Biochemist: An aspartate stands out on an exposed strand of our target, a lipocalin-like domain-containing protein from Lacinutrix, because it meets the minibinder through both backbone and side chain.

The target sequence is: MKHQIKIILLILSCVTLFNCSSDDDSSENINSDNDFIGEWLRTDSTDSIQYKIVFTKQVLESDTRKIGYIISSVTYSTGEATSSLGDFNWTINNDILTLDDVVTTFQFLSNGEILLLPGFSEFEFVKQ

The 64-residue starting binder is: MKKIRRRFKMVDVILKGNKIYIIPSREGDDKPEIIEIEADETVNDAQGFMQFAEQVFEKLNKLQ

Predicted starting complex, target first:
Amino acid sequence: MKHQIKIILLILSCVTLFNCSSDDDSSENINSDNDFIGEWLRTDSTDSIQYKIVFTKQVLESDTRKIGYIISSVTYSTGEATSSLGDFNWTINNDILTLDDVVTTFQFLSNGEILLLPGFSEFEFVKQ
Amino acid sequence: MKKIRRRFKMVDVILKGNKIYIIPSREGDDKPEIIEIEADETVNDAQGFMQFAEQVFEKLNKLQ
């Protein structure tokens, strides 16, 4: 359980979202998956607050879903600092990205350098 | 795609005073261990501390 970082507010507010809307056009997800792979820094990150999502191709031994991790870090003027890192499972189905139990649409901008996840975060992510 | 084993699902890393506390957690773990080490450097920004926490998580998951 994490509590010092205010990440909870963003994550919790994004929990309940759009339902599935696409029909059953069997399309391959593989091309969309590759666009996500890498590190993405949230645009509100500063010298004192960092928020990063990493999507990987790795799969846990007892699962069929790929994993990634989210890491946030905060430094305080008191000299204190905290970082929280946790993994997540992710899948893509058509226009829908699912991160654990969070469901969001997604959009890539600037030739894949910017990622929007409106059901997950109000801030954009920049490919690192 | 190679399947991997993950020992810990998350880690919290806290710098306070001259100590660093590392709190790795497994799925379903109610009482994670707390690892305490001496901090011999000051953390100047969040990016550096984030990178340190990433290295900690990677090493923890490589250990037996």
């Amino acid at each position: 359980m994490k509590h010092q970082i205010k990440i909870i507010l963003l994550i919790l507010s994004c929990v309940t979202l759009f339902n599935c809307s696409s029909d059953d056009d069997s399309s391959e997800n593989i091309n969309s998956d590759n666009d996500f792979i890498g590190e993405w820094l949230r645009t509100d990150s500063t010298d004192s607050i960092q928020y990063k999502i990493v999507f990987t191709k790795q799969v846990l031994e007892s699962d069929t879903r790929k994993i990634g991790y989210i890491i946030s870090s905060v430094t305080y003027s008191t000299g204190e600092a905290t970082s929280s890192l946790g993994d997540f499972n992710w899948t893509i189905n058509n226009d829908i990205l699912t991160l654990d139990d969070v469901v969001t649409t997604f959009q890539f901008l600037s030739n894949g350098e910017i990622l929007l996840l409106p059901g997950f975060s109000e801030f954009e992510f920049v490919k690192q | 795609m190679k399947k991997i084993r993950r020992r810990f699902k998350m880690v919290d890393v806290i710098l306070k005073g001259n100590k660093i506390y590392i709190i790795p957690s497994r799925e379903g773990d109610d009482k994670p261990e707390i690892i305490e080490i001496e901090a011999d450097e000051t953390v100047n920004d969040a990016q550096g501390f984030m990178q340190f926490a990433e290295q900690v998580f990677e090493k923890l998951n490589k250990l037996q």

How do they fit together?

Structural biologist: Every structure and outcome here is a prediction, with no binding measurements behind it. That aspartate is target Asp87, which forms salt bridges with binder Arg6 and Lys9. The binder's first strand pairs with the target strand running from Ala81 to Asp87. Its N-terminal loop follows target Gln58 to Glu61, and its helix lies across the target's sheet.

Biochemist: What do K16D and Q47A do in round 1?

Structural biologist: Together they rank about level with the parent sequence, meaning the best design so far. On the binder strand, Lys16 rests against target Glu80, and aspartate puts a like charge there. In the helix, Ala47 still touches target Gln50, while binder Glu54 stops packing against target Tyr69. Only improvements are carried forward, so neither substitution stays.

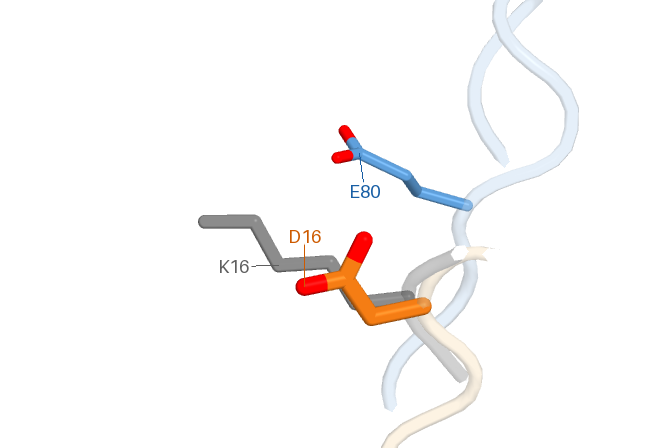
K16D beside target Glu80, with the old side chain gray, the new one orange and target residues blue. Only one of the repeated predictions is pictured each time, with dashes for its possible hydrogen bonds; the text counts only contacts that most of the models share.

Biochemist: And K16R in round 2?

Structural biologist: It is computed to be neutral. Arginine adds a salt bridge to target Glu80, but binder Ala46 loses its hydrogen bond to target Ser73, and binder Met50 loses contact with that serine. These changes may offset each other.

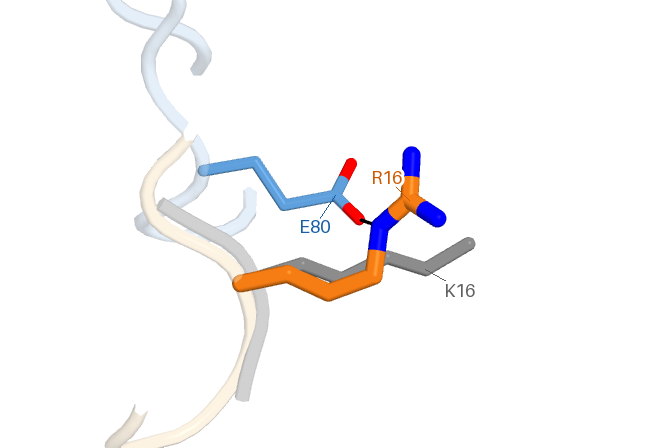
K16R beside target Glu80.

Biochemist: How does R5N fare in round 3?

Structural biologist: The ranking hardly moves. Asparagine in the binder loop lies against target Glu61 as arginine does, so the positive charge seems dispensable. The same Ser73 contacts disappear as in round 2.

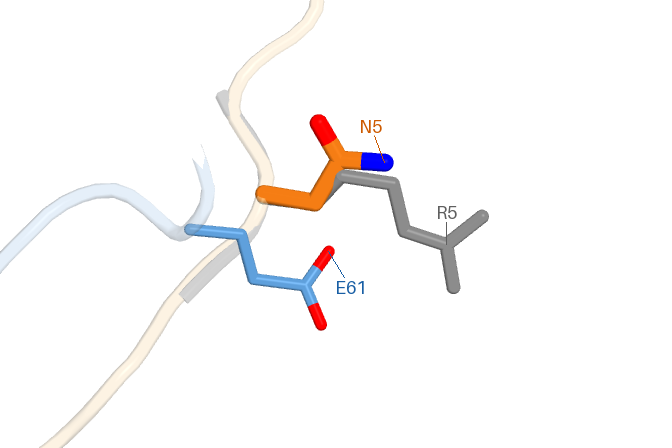
R5N with target Glu61.

Biochemist: What about D45R in round 4?

Structural biologist: That ranks worse. Binder Asp45, just before the helix, only grazes target Asp47 and Thr75, and arginine finds no lasting partner. The binder shifts, bringing its Arg7 to target Leu60 and Asp87 while its Lys3 and Ile4 lose contacts. Aspartate often stabilizes the start of a helix, which might matter here, but its direct contacts don't explain the result.

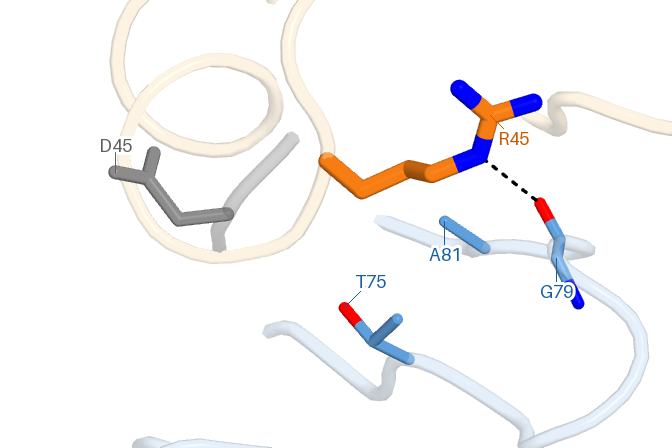
D45R near target Thr75, Gly79 and Ala81, with the old binder laid onto the new pose.

Biochemist: Round 5 is Q47T. What happens?

Structural biologist: It comes out about even. Binder Gln47 leans on target Gln50, whereas threonine hydrogen-bonds to it, an exchange with no evident benefit.

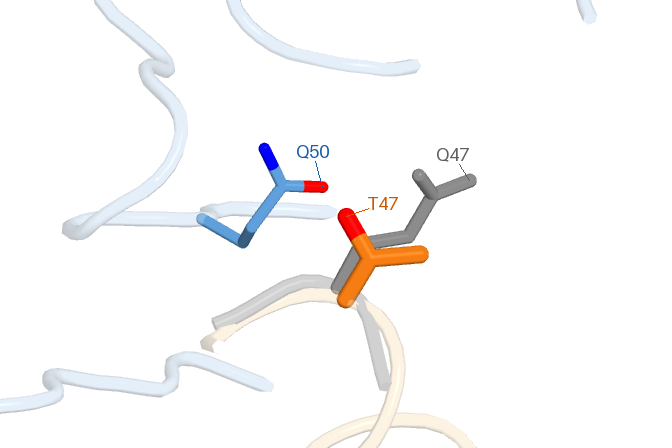
Q47T with target Gln50.

Biochemist: And M50L in round 6?

Structural biologist: This substitution is computed to be neutral too. From the binder helix, leucine covers the same patch as methionine: target Gln50, Lys52, Ile71 and Ser73. Either medium-sized hydrophobic side chain appears to suit it.

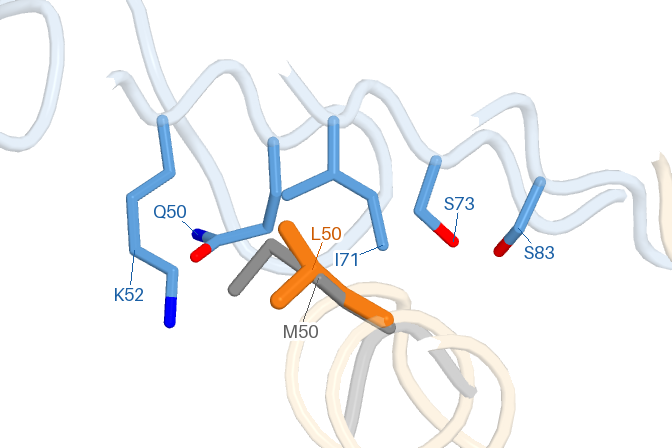
M50L with target Gln50, Lys52, Ile71, Ser73 and Ser83, the old binder overlaid on the new pose.

Biochemist: What comes of R5L with M50W in round 7?

Structural biologist: The pair ranks alongside the parent sequence. Binder Leu5 keeps the contact with target Glu61. Tryptophan retains target Gln50 and Ser73 but trades Lys52 and Ile71 for Ser48 and Val74. The binder moves, perhaps to accommodate the larger ring, and its Ala46 loses the backbone bond to target Asp47 while gaining contact with Thr75.

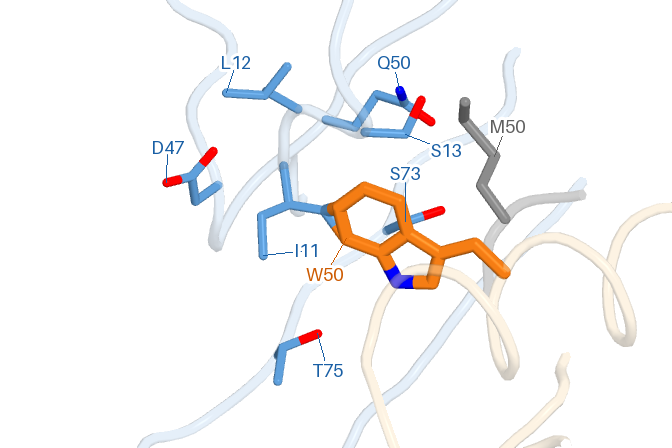
M50W with target Ile11, Leu12, Ser13, Asp47, Gln50, Ser73 and Thr75.

Biochemist: How about M10V in round 8?

Structural biologist: There is no real change in rank. Both side chains at this binder strand position merely brush the target around Leu85 and Gly86. The pose adjusts, with binder Glu54 leaving target Tyr69 for Leu85 and binder Phe57 reaching Tyr69.

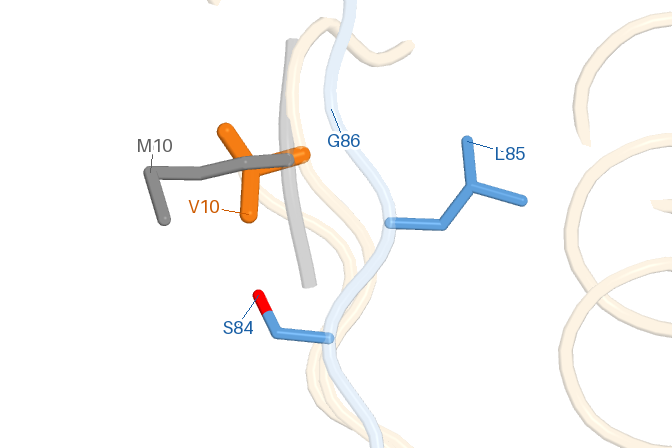
M10V near target Ser84, Leu85 and Gly86.

Biochemist: What does F57L do in round 9?

Structural biologist: It is computed to be unfavorable. Phenylalanine and leucine in the binder helix both meet target Leu85, so the contacts alone give no explanation. Possibly the broad aromatic ring fills this space more fully.

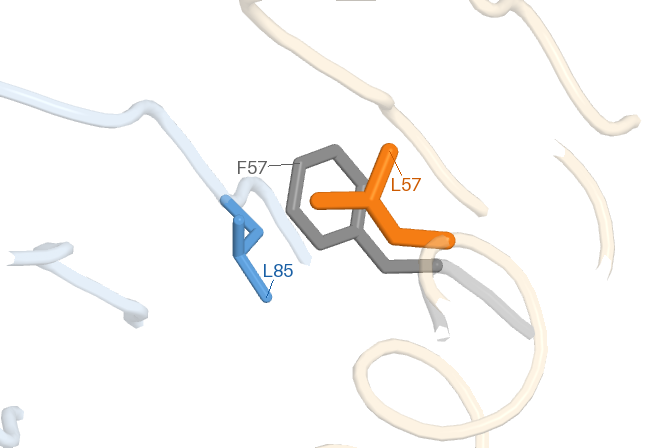
F57L against target Leu85.

Biochemist: And R5T in round 10?

Structural biologist: It ranks much the same. Threonine hydrogen-bonds to target Glu61, where arginine simply rests against it. Binder position 5 seems to tolerate quite different chemistries.

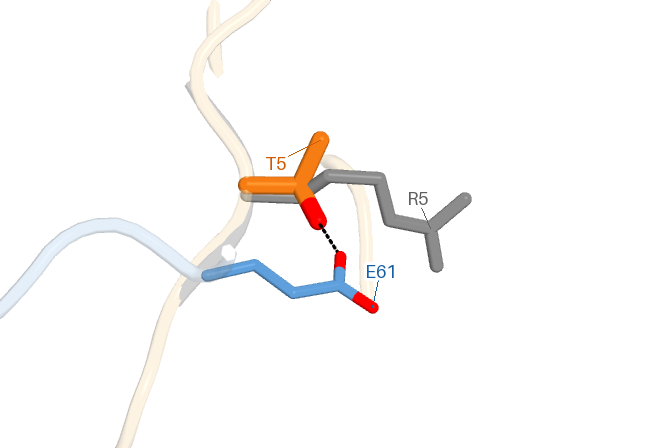
R5T with target Glu61.

Biochemist: Round 11 combines K9H and Q47M. How does that go?

Structural biologist: The combination is computed to be neutral. Binder His9 gives up lysine's salt bridge to target Asp87, but keeps the backbone pairing and adds a hydrogen bond and packing there, which may compensate. Binder Met47 touches target Gln50 as glutamine does.

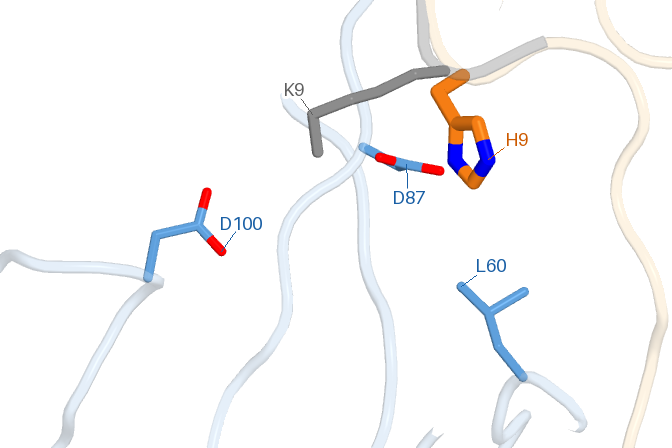
K9H with target Leu60, Asp87 and Asp100.

Biochemist: What about R6K with L15P in round 12?

Structural biologist: They rank far worse, and the binder can no longer be placed reliably. In the parent sequence, Arg6 contacts target Leu60 and Asp87, and Leu15 pairs its backbone with target Ala81. Proline lacks an amide hydrogen and fits strands poorly, so I suspect disrupted pairing, but neither substitution is seen alone.

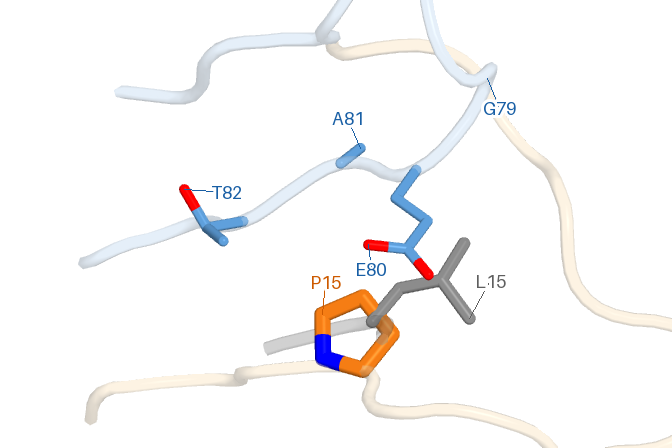
L15P near target Gly79, Glu80, Ala81 and Thr82.

Biochemist: How does K16F fare in round 13?

Structural biologist: It roughly ties with the parent sequence. The ring lies against target Glu80 as lysine does, with no apparent cost for losing the charge.

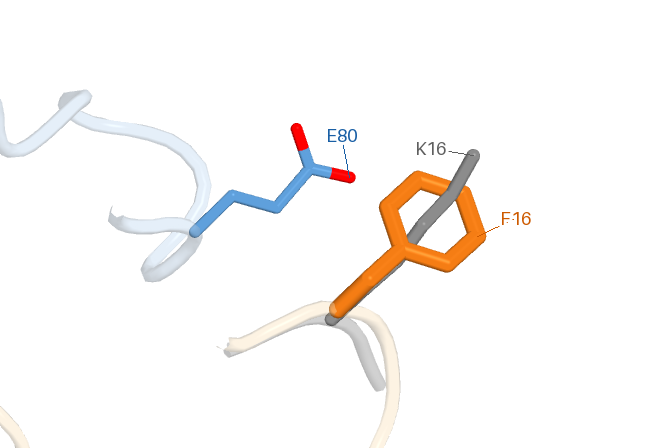
K16F beside target Glu80.

Biochemist: And K16Y in round 14?

Structural biologist: Again the computed effect is neutral. Tyrosine keeps the contact with target Glu80, and its hydroxyl finds no partner on the target. Elsewhere, binder Arg6 loses its packing against target Asp87.

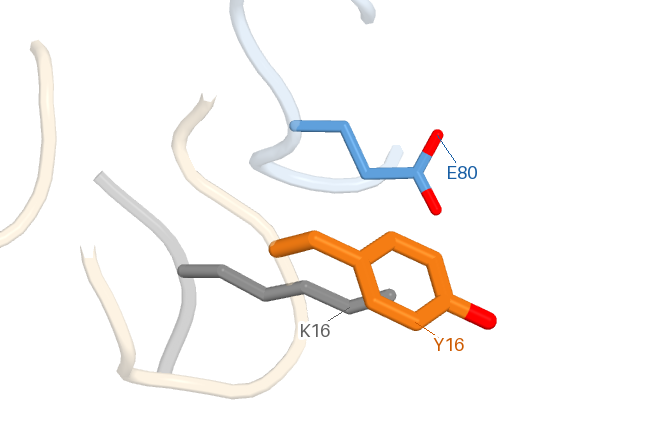
K16Y beside target Glu80.

Biochemist: What happens with E54M in round 15?

Structural biologist: The rank is essentially unchanged. Binder Glu54, in the helix, forms a salt bridge with target Lys52 and a hydrogen bond with Tyr69, but sits near the like charge of target Glu39. Methionine instead meets target Ile71 and Leu85 in a shifted pose. Hydrophobic contact and relief from repulsion may balance the lost polar bonds.

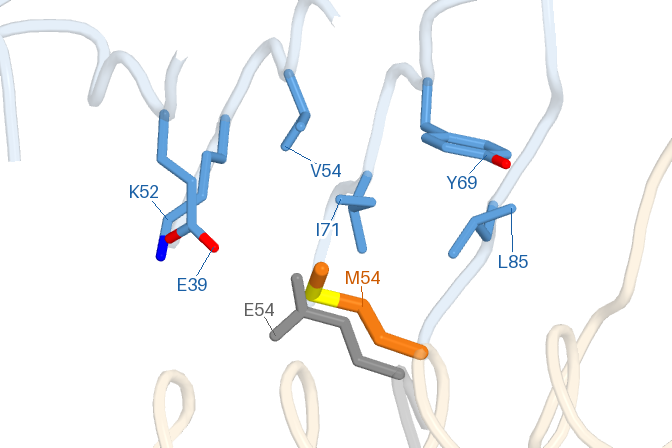
E54M among target Glu39, Lys52, Val54, Tyr69, Ile71 and Leu85.

Biochemist: And D12P in round 16?

Structural biologist: That is computed to be unfavorable. Binder Asp12 hydrogen-bonds to target Ser84, while proline only skims Ser83 and Ser84. The binder loop also changes partners, with its Arg7 gaining contacts as its Lys3 and Ile4 lose some. The missing hydrogen bond could be responsible, as could strain from proline in the middle of the paired strand.

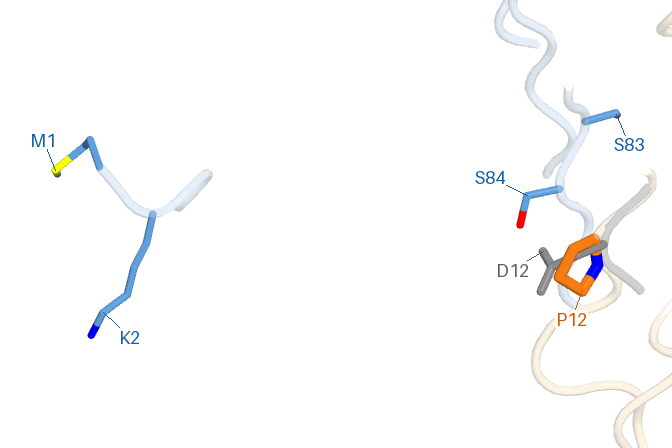
D12P with target Met1, Lys2, Ser83 and Ser84.

Biochemist: What does V13T do in round 17?

Structural biologist: It ranks about level. The backbone bond to target Ser83 survives, plausibly because threonine shares valine's branched, strand-friendly shape. Binder Arg7 gains contacts with target Leu60 and Asp87, while binder Lys3 and Ile4 again lose some. The parent sequence is still the starting design.

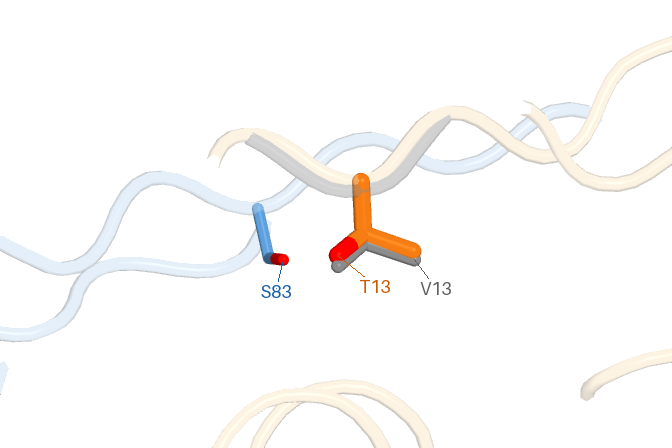
V13T beside target Ser83, with the old binder superimposed on the new pose.

Biochemist: Round 18 combines K16R and F57Y. What is the result?

Structural biologist: This pair ranks better and becomes the parent sequence. Binder Arg16 lies against target Glu80, as lysine does. Binder Tyr57 keeps the ring on target Leu85 and also reaches Asp87 with a hydrogen bond. Binder Lys9 gains a salt bridge to target Asp100, and binder Lys3 loses its bond to target Asp63. Since K16R alone is neutral, tyrosine is the likelier source of the gain, though the two could cooperate.

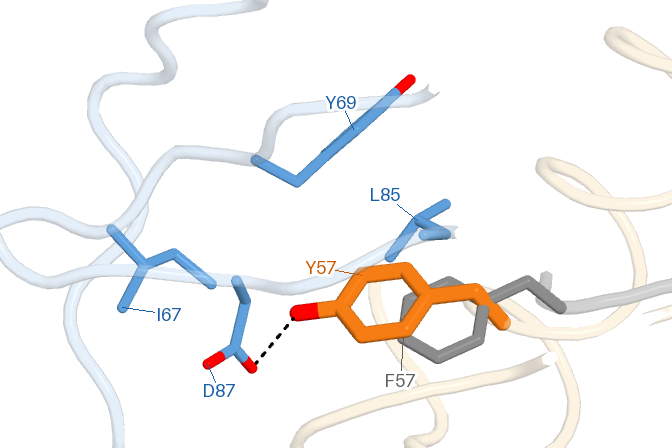
F57Y with target Ile67, Tyr69, Leu85 and Asp87.

Biochemist: How about R7E in round 19?

Structural biologist: It is computed to be favorable against the new parent sequence and is kept. In that parent, binder Arg7 touches target Leu60 and forms a salt bridge with Asp87. Glutamate has no stable target contact, while binder Ile4 gains one with target Ile67. Losing a salt bridge doesn't itself explain an improvement. Perhaps Arg7 competes with binder Arg6 and Lys9 for the same aspartate, and reversing its charge lets this very basic loop settle.

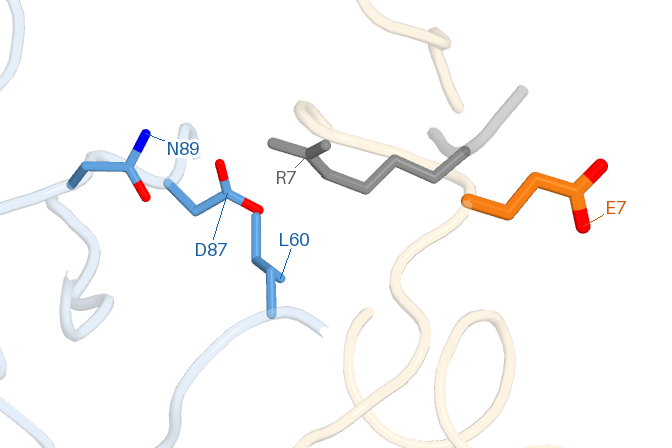
R7E near target Leu60, Asp87 and Asn89.

Biochemist: Which design is best overall?

Structural biologist: The one carrying R7E, K16R and F57Y, which ranks better than the start and has a confidently predicted interface.

Its sequence is: MKKIRREFKMVDVILRGNKIYIIPSREGDDKPEIIEIEADETVNDAQGFMQFAEQVYEKLNKLQ

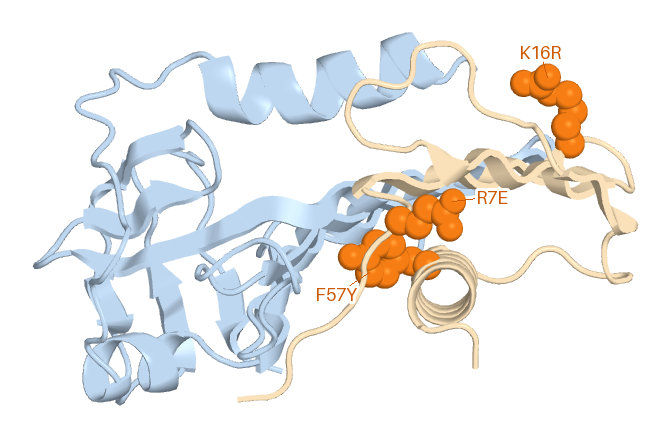
The whole final complex, with the target pale blue, the binder pale orange and the side chains that differ from the start as orange spheres.

Biochemist: So what does this target want from a binder?

Structural biologist: The predictions favor an intact strand, with binder positions 9, 11, 13 and 15 pairing through their backbones with target Asp87, Leu85, Ser83 and Ala81. In the helix, they favor an aromatic ring at binder position 57 over target Leu85, apparently best as a tyrosine that can also bond to Asp87. Binder Arg6 and Lys9 supply positive charge around that aspartate, though histidine appears tolerated at 9, and glutamate is preferred to arginine at 7.

Binder Ile4, Ala46 and Phe49 provide nonpolar packing in the models, but no substitution tests them. Binder position 50 accepts several hydrophobic side chains, position 54 takes glutamate or methionine, and positions 5, 10, 16 and 47 show little preference among those tried. The predictions argue against proline in the paired strand, arginine in place of binder Asp45, and shrinking the ring at 57 to leucine.